Q: What surface does this nanobody cover on its target, an AlpA family transcriptional regulator from Desulfovibrionaceae?

The target sequence is MPTKKSNDSSGADLKILHQTLPPIIARKDVQLYLGGLISSGYLANLDSQGRGPKSIKSGRRVAYLRGDLITWLESWLQG

The starting nanobody is QVQLVESGGGLVQAGGTLKLSCAASGSISSFLLMAWYRQAPGKQRELVASIVFNTYIYYADSVKGRFTISKDNAENTLYLRMNSLKPEDTAVYYCKASARYGYGAEVYWGQGTQVTVSS

The predicted pose of the binder on its target:
């Protein structure tokens, strides 16, 4: 079984997202940018569990900085 | 459980072509990420190409224009077509996939297939 290693290139498989995502992504739009595979409701449930990406909140609106979303995806996609 | 099985490796002369396959036991249309990595002796494993969220395709600079990643959802198979092979492409090539599981993800790796490019 492969181990997670900090000196491995495993995080590089998400490098394309730095070039393709906007700098700030509204939670309601994440599904559009992530191939329909991660819904806003899914993210809201993760947030309620303390397991979601670091977010920016303004009133009822939630958004993510691109870097924070990608950082979370790197960890989350590793299981 | 998802299993990934690579095939298509072998010995080829420089300038040659190989097509690697990674057969999956589950539906690849639902995978969050599928990728090819490679590891040469004495080197760290490196990303070669990936398909992320069914939408974004990445290639390492060293393989751009020569390698093509693709997948066939009906066959549940990820491919890497490698043209214009060079001796520096010699490595074990691994298939990687991430799949959603509840509110998390699971990562799967194949056992690898050897590619050897002779001059």
């Amino acid at each position: 079984m492969p181990t997670k290693k900090s000196n491995d290139s495993s995080g590089a498989d998400l490098k394309i997202l730095h070039q393709t995502l906007p700098p700030i992504i509204a939670r309601k739009d994440v599904q559009l940018y992530l191939g329909g595979l991660i819904s806003s409701g899914y993210l809201a449930n993760l947030d309620s569990q303390g397991r979601g990406p670091k977010s920016i909140k303004s009133g009822r609106r939630v958004a993510y900085l691109r870097g924070d979303l990608i950082t979370w995806l790197e960890s989350w996609l590793q299981g | 459980q998802v299993q990934l099985v690579e095939s298509g490796g072998g010995l080829v002369q420089a300038g040659g072509t190989l097509k690697l396959s990674c057969a999956a036991s589950g539906s690849i249309s639902s995978f969050l990420l599928m990728a090819w990595y490679r590891q040469a002796p004495g080197k760290q494993r490196e990303l070669v190409a990936s398909i992320v969220f069914n939408t974004y395709i990445y290639y390492a600079d060293s393989v751009k224009g020569r390698f093509t990643i693709s997948k066939d959802n009906a066959e549940n198979t990820l491919y890497l077509r490698m043209n214009s092979l060079k001796p520096e492409d010699t490595a074990v090539y691994y298939c990687k996939a991430s799949a959603r599981y509840g509110y998390g993800a699971e990562v799967y790796w194949g056992q690898g297939t050897q590619v050897t490019v002779s001059s």

A: Numbering each chain sequentially, the framework and CDR2 meet the target's N-terminal stretch, including D13. CDR1 and CDR2 cover a hydrophobic patch around target L37, while CDR3 reaches target Y42, R51, W76 and L77. All structures and binding outcomes here are computational estimates, not measurements.

Q: Each trial alters the incumbent, the best nanobody so far. What happens with S50R and F53Y in CDR2?

A: The pair is far inferior by the score, with no reliable pose. Binder S50 originally hydrogen-bonds to the target's D13 backbone, and F53 nestles among target L34, L37, I38 and L73. Arginine may be too bulky, or tyrosine's hydroxyl too polar for that patch.

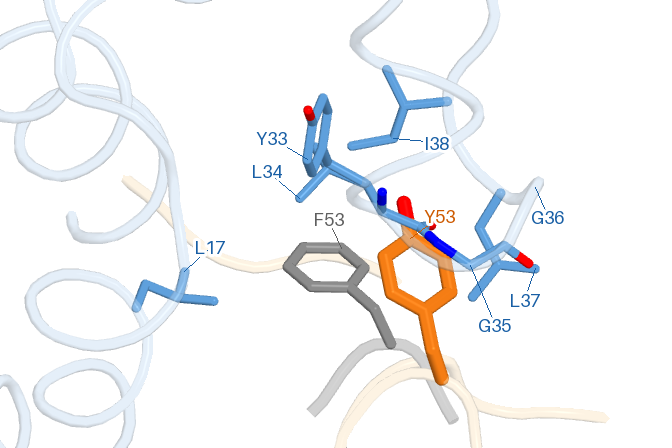
F53Y overlaid on the incumbent's pose near target L34, L37 and I38, with old side chains gray, new ones orange and target residues blue. Only one of the repeated predictions is pictured each time, with dashes for its possible hydrogen bonds; the description keeps to bonds found in a majority of the models.

Q: And F53Y with Y56F in CDR2 and E106Y in CDR3?

A: The calculation strongly disfavors them and finds no dependable pose. Binder Y56 loses the hydroxyl available for its bond to the target's Y33 backbone, while E106 has no steady contact to lose. F53Y recurs, making it a suspect, though it is never tested alone.

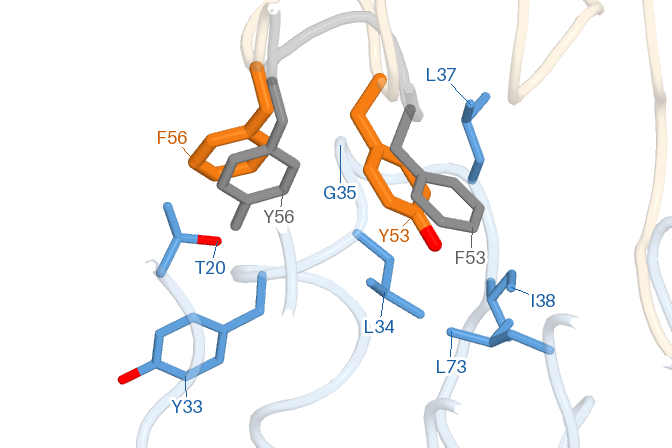
F53Y and Y56F overlaid on the incumbent's pose, near target T20, Y33 and L37.

Q: How do T55I in CDR2 and E106R in CDR3 fare?

A: This design is superior by the score and becomes the incumbent. Binder T55 only grazes target G35, whereas isoleucine also brushes target L32 and Y33, plausibly suiting these nonpolar neighbors. Binder R106 lightly touches target L77, and R100 loses its packing on target W76. Such faint gains do not clearly explain the result.

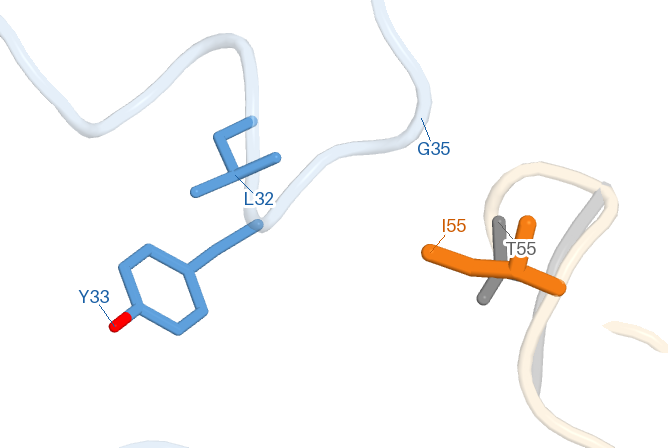
T55I beside target L32, Y33 and G35.

Q: What about G102Y and Y103D in CDR3?

A: They are disfavored by the calculation. In the incumbent, both positions make backbone hydrogen bonds to the target, and Y103 lies against target Y42 and L46. Neither replacement keeps a steady contact, and binder R100 ends up near the similarly charged target R51. Losing the flexible glycine or the aromatic ring may dislodge the loop.

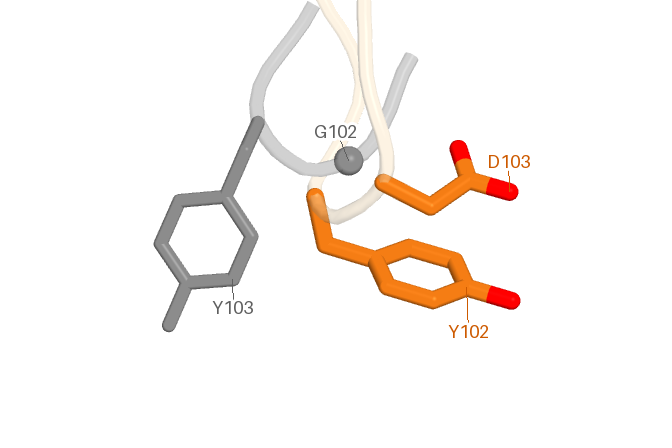
G102Y and Y103D, with the old binder overlaid on the new pose and no target residue near enough to draw.

Q: Suppose V52K in CDR2 comes with S98W in CDR3?

A: The result is far inferior by the score, and its placement is uncertain. Binder V52 normally rests on target L14, and S98 hydrogen-bonds to the target's L77 backbone. Lysine may bury a charge, and tryptophan may crowd a site that fits serine.

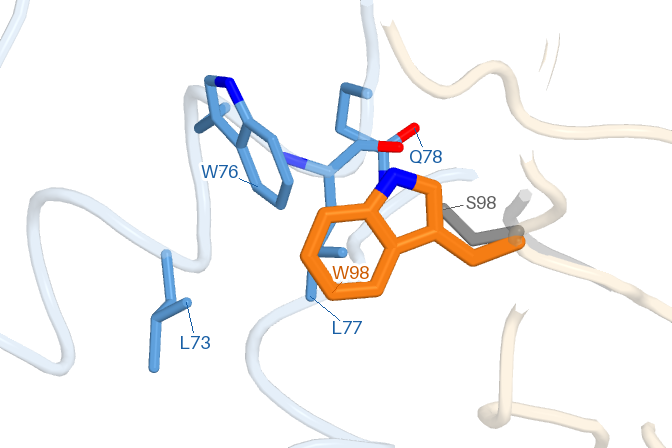
S98W overlaid on the incumbent's pose, near target L73, W76, L77 and Q78.

Q: What do S98Q, G104N and V107P do in CDR3?

A: The calculation disfavors them heavily, yielding no trustworthy pose. They alter the serine bonded to target L77, a glycine skimming target Y42, R51 and W76, and a valine resting on target Q78. Any of the three could reshape the loop.

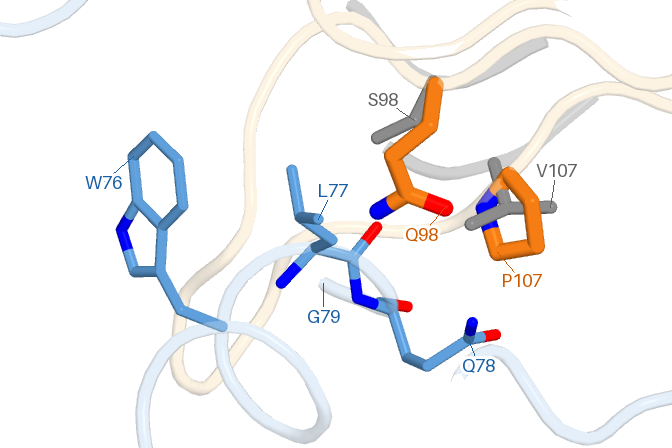
S98Q and V107P overlaid on the incumbent's pose, near target W76, L77 and Q78.

Q: How about L32D and L33Q in CDR1, with N54V in CDR2?

A: By the score they are much inferior, without a credible pose. Binder L32 sits against target L37, W76 and L77, where aspartate would probably be costly to bury. Binder L33 also gives up a nonpolar side chain beside target D13, while N54 only brushes target L37.

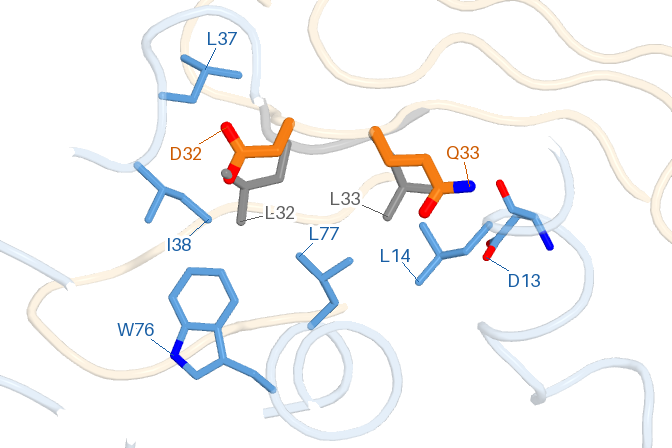
L32D and L33Q overlaid on the incumbent's pose, near target D13, L37, W76 and L77.

Q: What comes of S30N, Y56W and G104L, one in each CDR?

A: The combination is inferior by the score. Like tyrosine, binder W56 contacts target I16, L17, T20 and Y33 and keeps the backbone hydrogen bond. However, N30 and L104 lose their positions' light contacts, and binder S98 and R100 lose their bonds to target L77 and L37. The cost may therefore lie in CDR3.

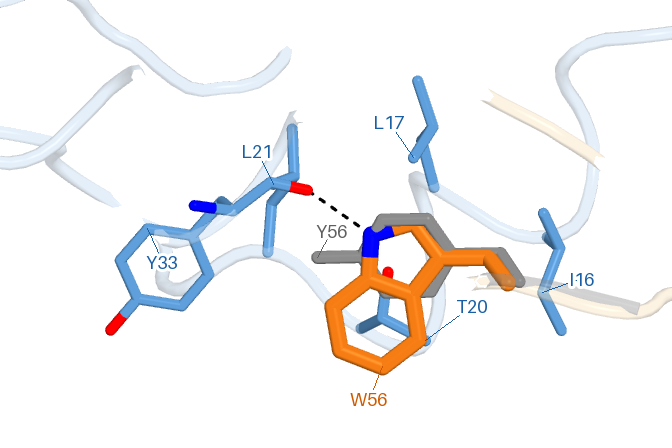
Y56W among target I16, L17, T20 and Y33.

Q: And N54G in CDR2, with Y101E and G104N in CDR3?

A: The calculation favors these, and all are carried forward. Binder N104 hydrogen-bonds to target R51, which glycine only skimmed; its amide oxygen is a natural partner for arginine. Neither G54 nor E101 makes a steady contact, but binder L32, V52 and I55 gain packing on target I38, L17 and G35, respectively. The credit cannot be divided among the substitutions.

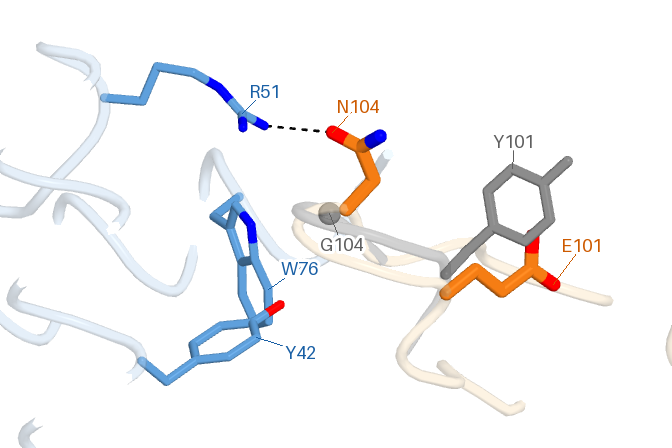
G104N and Y101E, with target Y42, R51 and W76.

Q: Where do S30G in CDR1, Y56K in CDR2 and K96I in CDR3 lead?

A: They give a far inferior design by the score, with no settled pose. Binder S30 has little contact, but Y56K removes the ring lying on target I16, L17 and Y33, and K96I removes a salt bridge to target D13. Either loss could be enough.

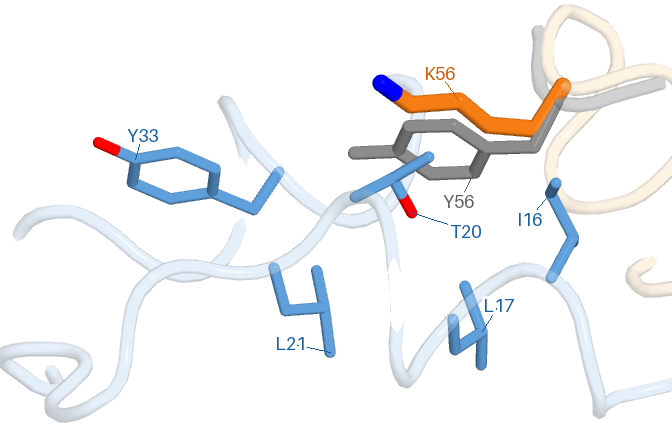
Y56K overlaid on the incumbent's pose, near target I16, L17, T20 and Y33.

Q: What about L33W in CDR1 and Y58F in CDR2?

A: Together they are sharply disfavored by the calculation, and no convincing pose emerges. Binder L33 lies against target D13, where tryptophan may not fit. Y58F keeps the ring that meets target K15 and I16, so it looks milder, but its effect is not isolated.

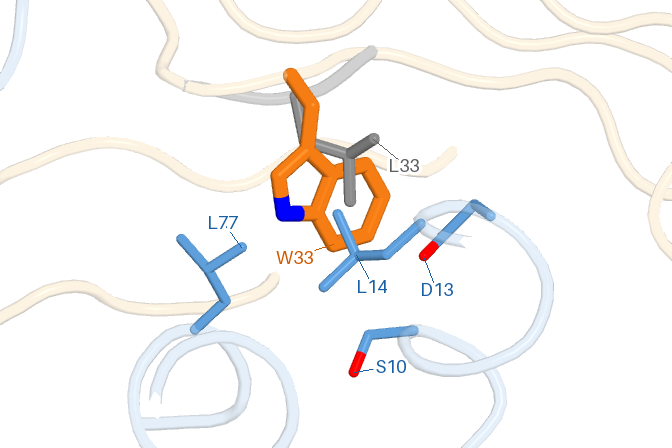
L33W overlaid on the incumbent's pose, near target D13, L14 and L77.

Q: How do S50P and I55G in CDR2 compare?

A: They are greatly inferior by the score and cannot be placed reliably. Proline removes the hydroxyl that binder S50 offers target D13 and may distort the strand. Glycine removes the side chain that binder I55 rests on target G35.

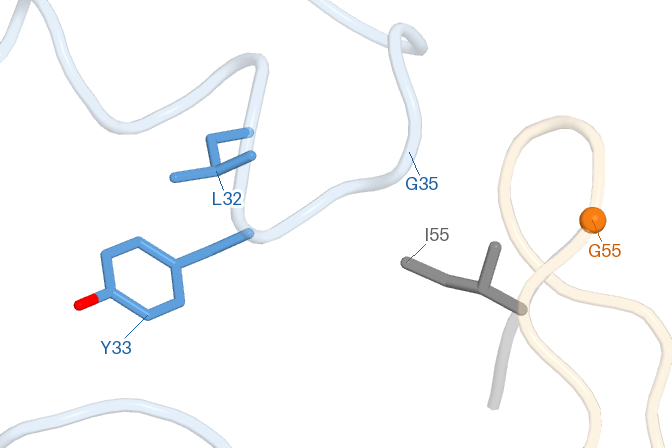
I55G beside target L32, Y33 and G35.

Q: Take F31M and L32M in CDR1, with K96S in CDR3. What happens?

A: The calculation strongly disfavors the set, leaving the pose unresolved. Binder F31 only grazes the target, but L32 now fits among target L37, I38, W76 and L77. Methionine keeps that position nonpolar, so its different shape, or the loss of the salt bridge from binder K96, may be responsible.

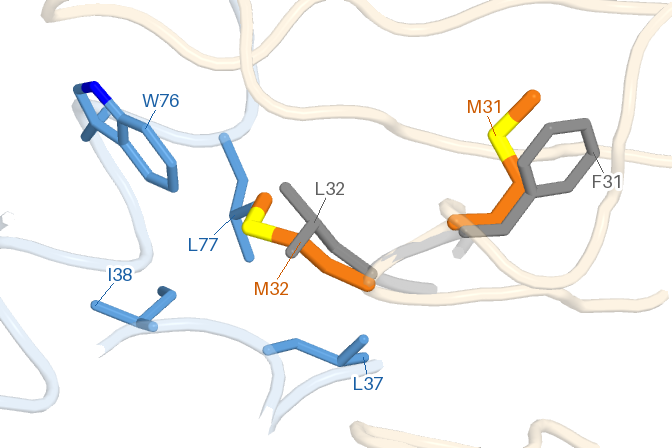
L32M and F31M overlaid on the incumbent's pose, near target L37, I38, W76 and L77.

Q: And S98D, G102H and Y103R in CDR3?

A: This variant is inferior by the score. Binder D98 and H102 lose their positions' hydrogen bonds to target L77 and Y42. Arginine gives up Y103's packing on target Y42, N45 and L46 and sits near target R51, as does binder R100, suggesting repulsion. With trial 4, this hints that the Gly-Tyr pair matters.

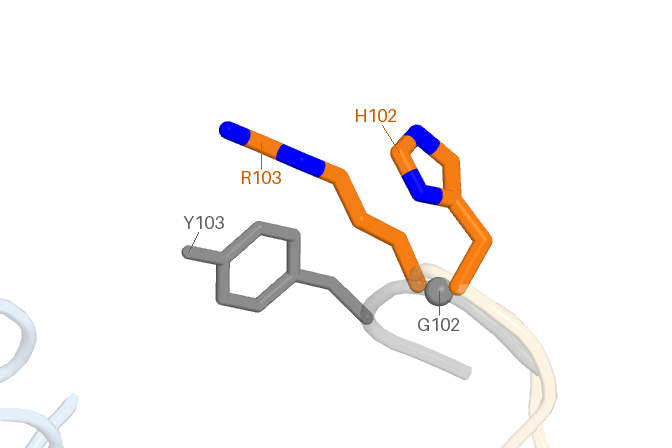
Y103R and G102H, with the old binder overlaid on the new pose and no target residue within drawing range.

Q: What follows from L32V in CDR1, with K96Q and R106W in CDR3?

A: They are heavily disfavored by the calculation, with no dependable pose. Valine may be too short to fill binder L32's hydrophobic site, and glutamine cannot replace K96's charge opposite target D13. Binder R106 has no steady contact to lose.

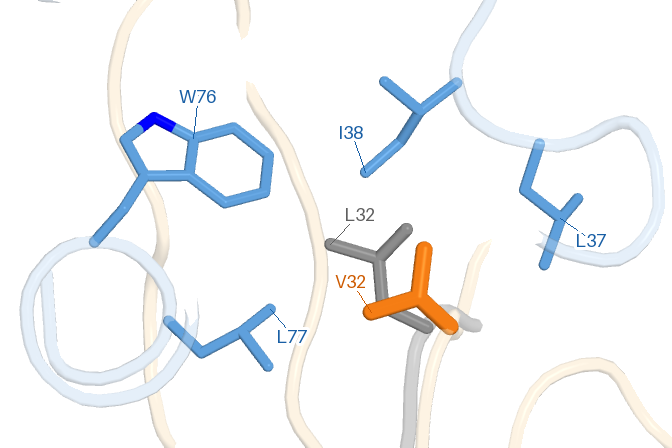
L32V overlaid on the incumbent's pose, near target L37, I38, W76 and L77.

Q: How do S98N, A99V and V107P in CDR3 fare?

A: They are superior by the score and join the incumbent. Binder N98 keeps the bond to the target's L77 backbone and adds packing there. P107 rests on target Q78 as valine did, and V99 makes no steady contact. Binder L33 gains target L14 and L77, although S50 loses its bond to target D13 and V52 leaves target L14. With G104N and V107P now both accepted, S98Q looks the likeliest problem in trial 6, though the backgrounds differ.

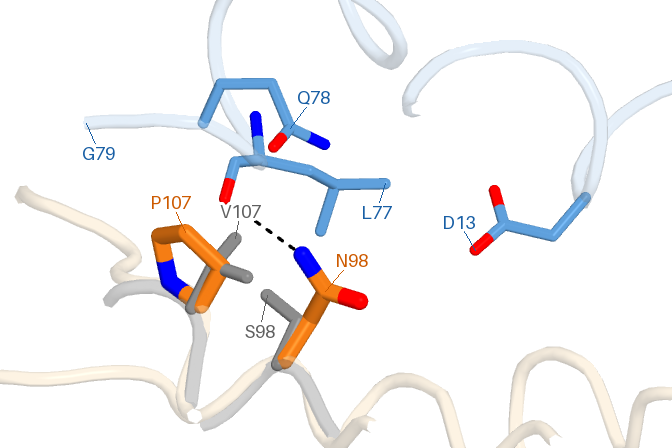
S98N and V107P, with target D13, L77, Q78 and G79.

Q: What about S30N in CDR1 with A105M in CDR3?

A: The calculation disfavors them by a wide margin. Binder N30 brushes target L37 as serine did. M105 still meets target W76 and L77, but packs against target G79 instead of making alanine's backbone hydrogen bond. Binder L32 loses target I38, and L33 shifts from target D13 and L14 to G11 and A12, suggesting that the larger side chain displaces the interface.

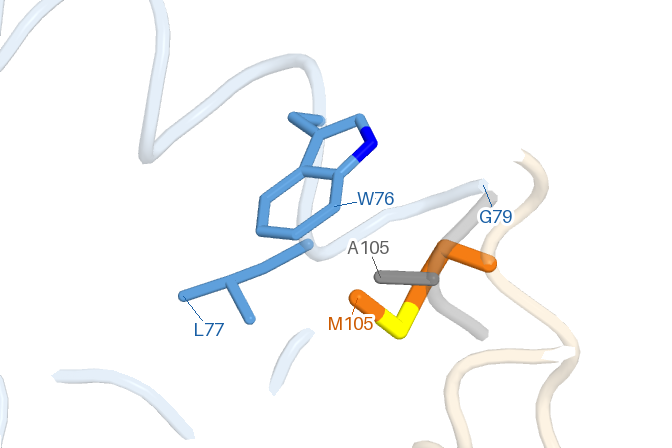
A105M beside target W76, L77 and G79.

Q: Which design is best overall?

A: The one from trial 16, carrying N54G, T55I, S98N, A99V, Y101E, G104N, E106R and V107P. It is far superior to the start by the score, with a confidently predicted interface.

Its sequence is QVQLVESGGGLVQAGGTLKLSCAASGSISSFLLMAWYRQAPGKQRELVASIVFGIYIYYADSVKGRFTISKDNAENTLYLRMNSLKPEDTAVYYCKANVREGYNARPYWGQGTQVTVSS

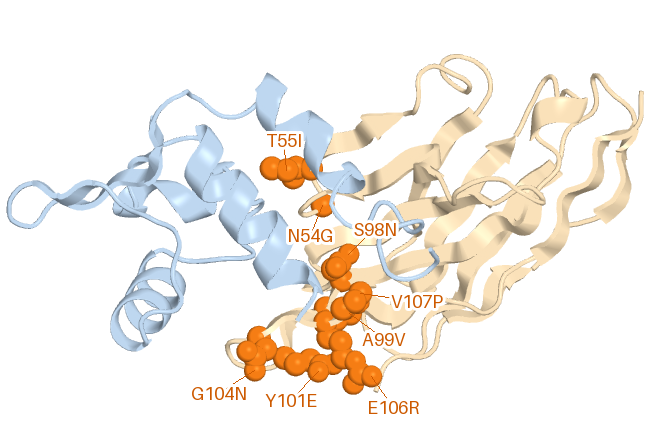
The final complex, with the target pale blue, the binder pale orange and side chains that differ from the start as orange spheres.

Q: What does this target want from a binder?

A: The predictions favor a well-fitted hydrophobic core: binder L32 against target I38, W76 and L77, F53 in the patch around target L37, and nonpolar L33, V52 and I55 nearby. Binder position 56 appears to need an aromatic hydrogen-bond donor for target Y33, and position 96 a positive charge for target D13.

In CDR3, they favor a compact, neutral donor at 98 for the target's L77 backbone, R100 bonding to the target's L37 backbone, and G102 and Y103 against target Y42. Asparagine at 104 pairs with target R51, and a small residue at 105 sits by the target's C-terminus.

They argue against polar groups in the hydrophobic patch, extra bulk at binder positions 33 and 105, charge at 103, and losing K96. Because the substitutions always come in groups, each preference remains an inference.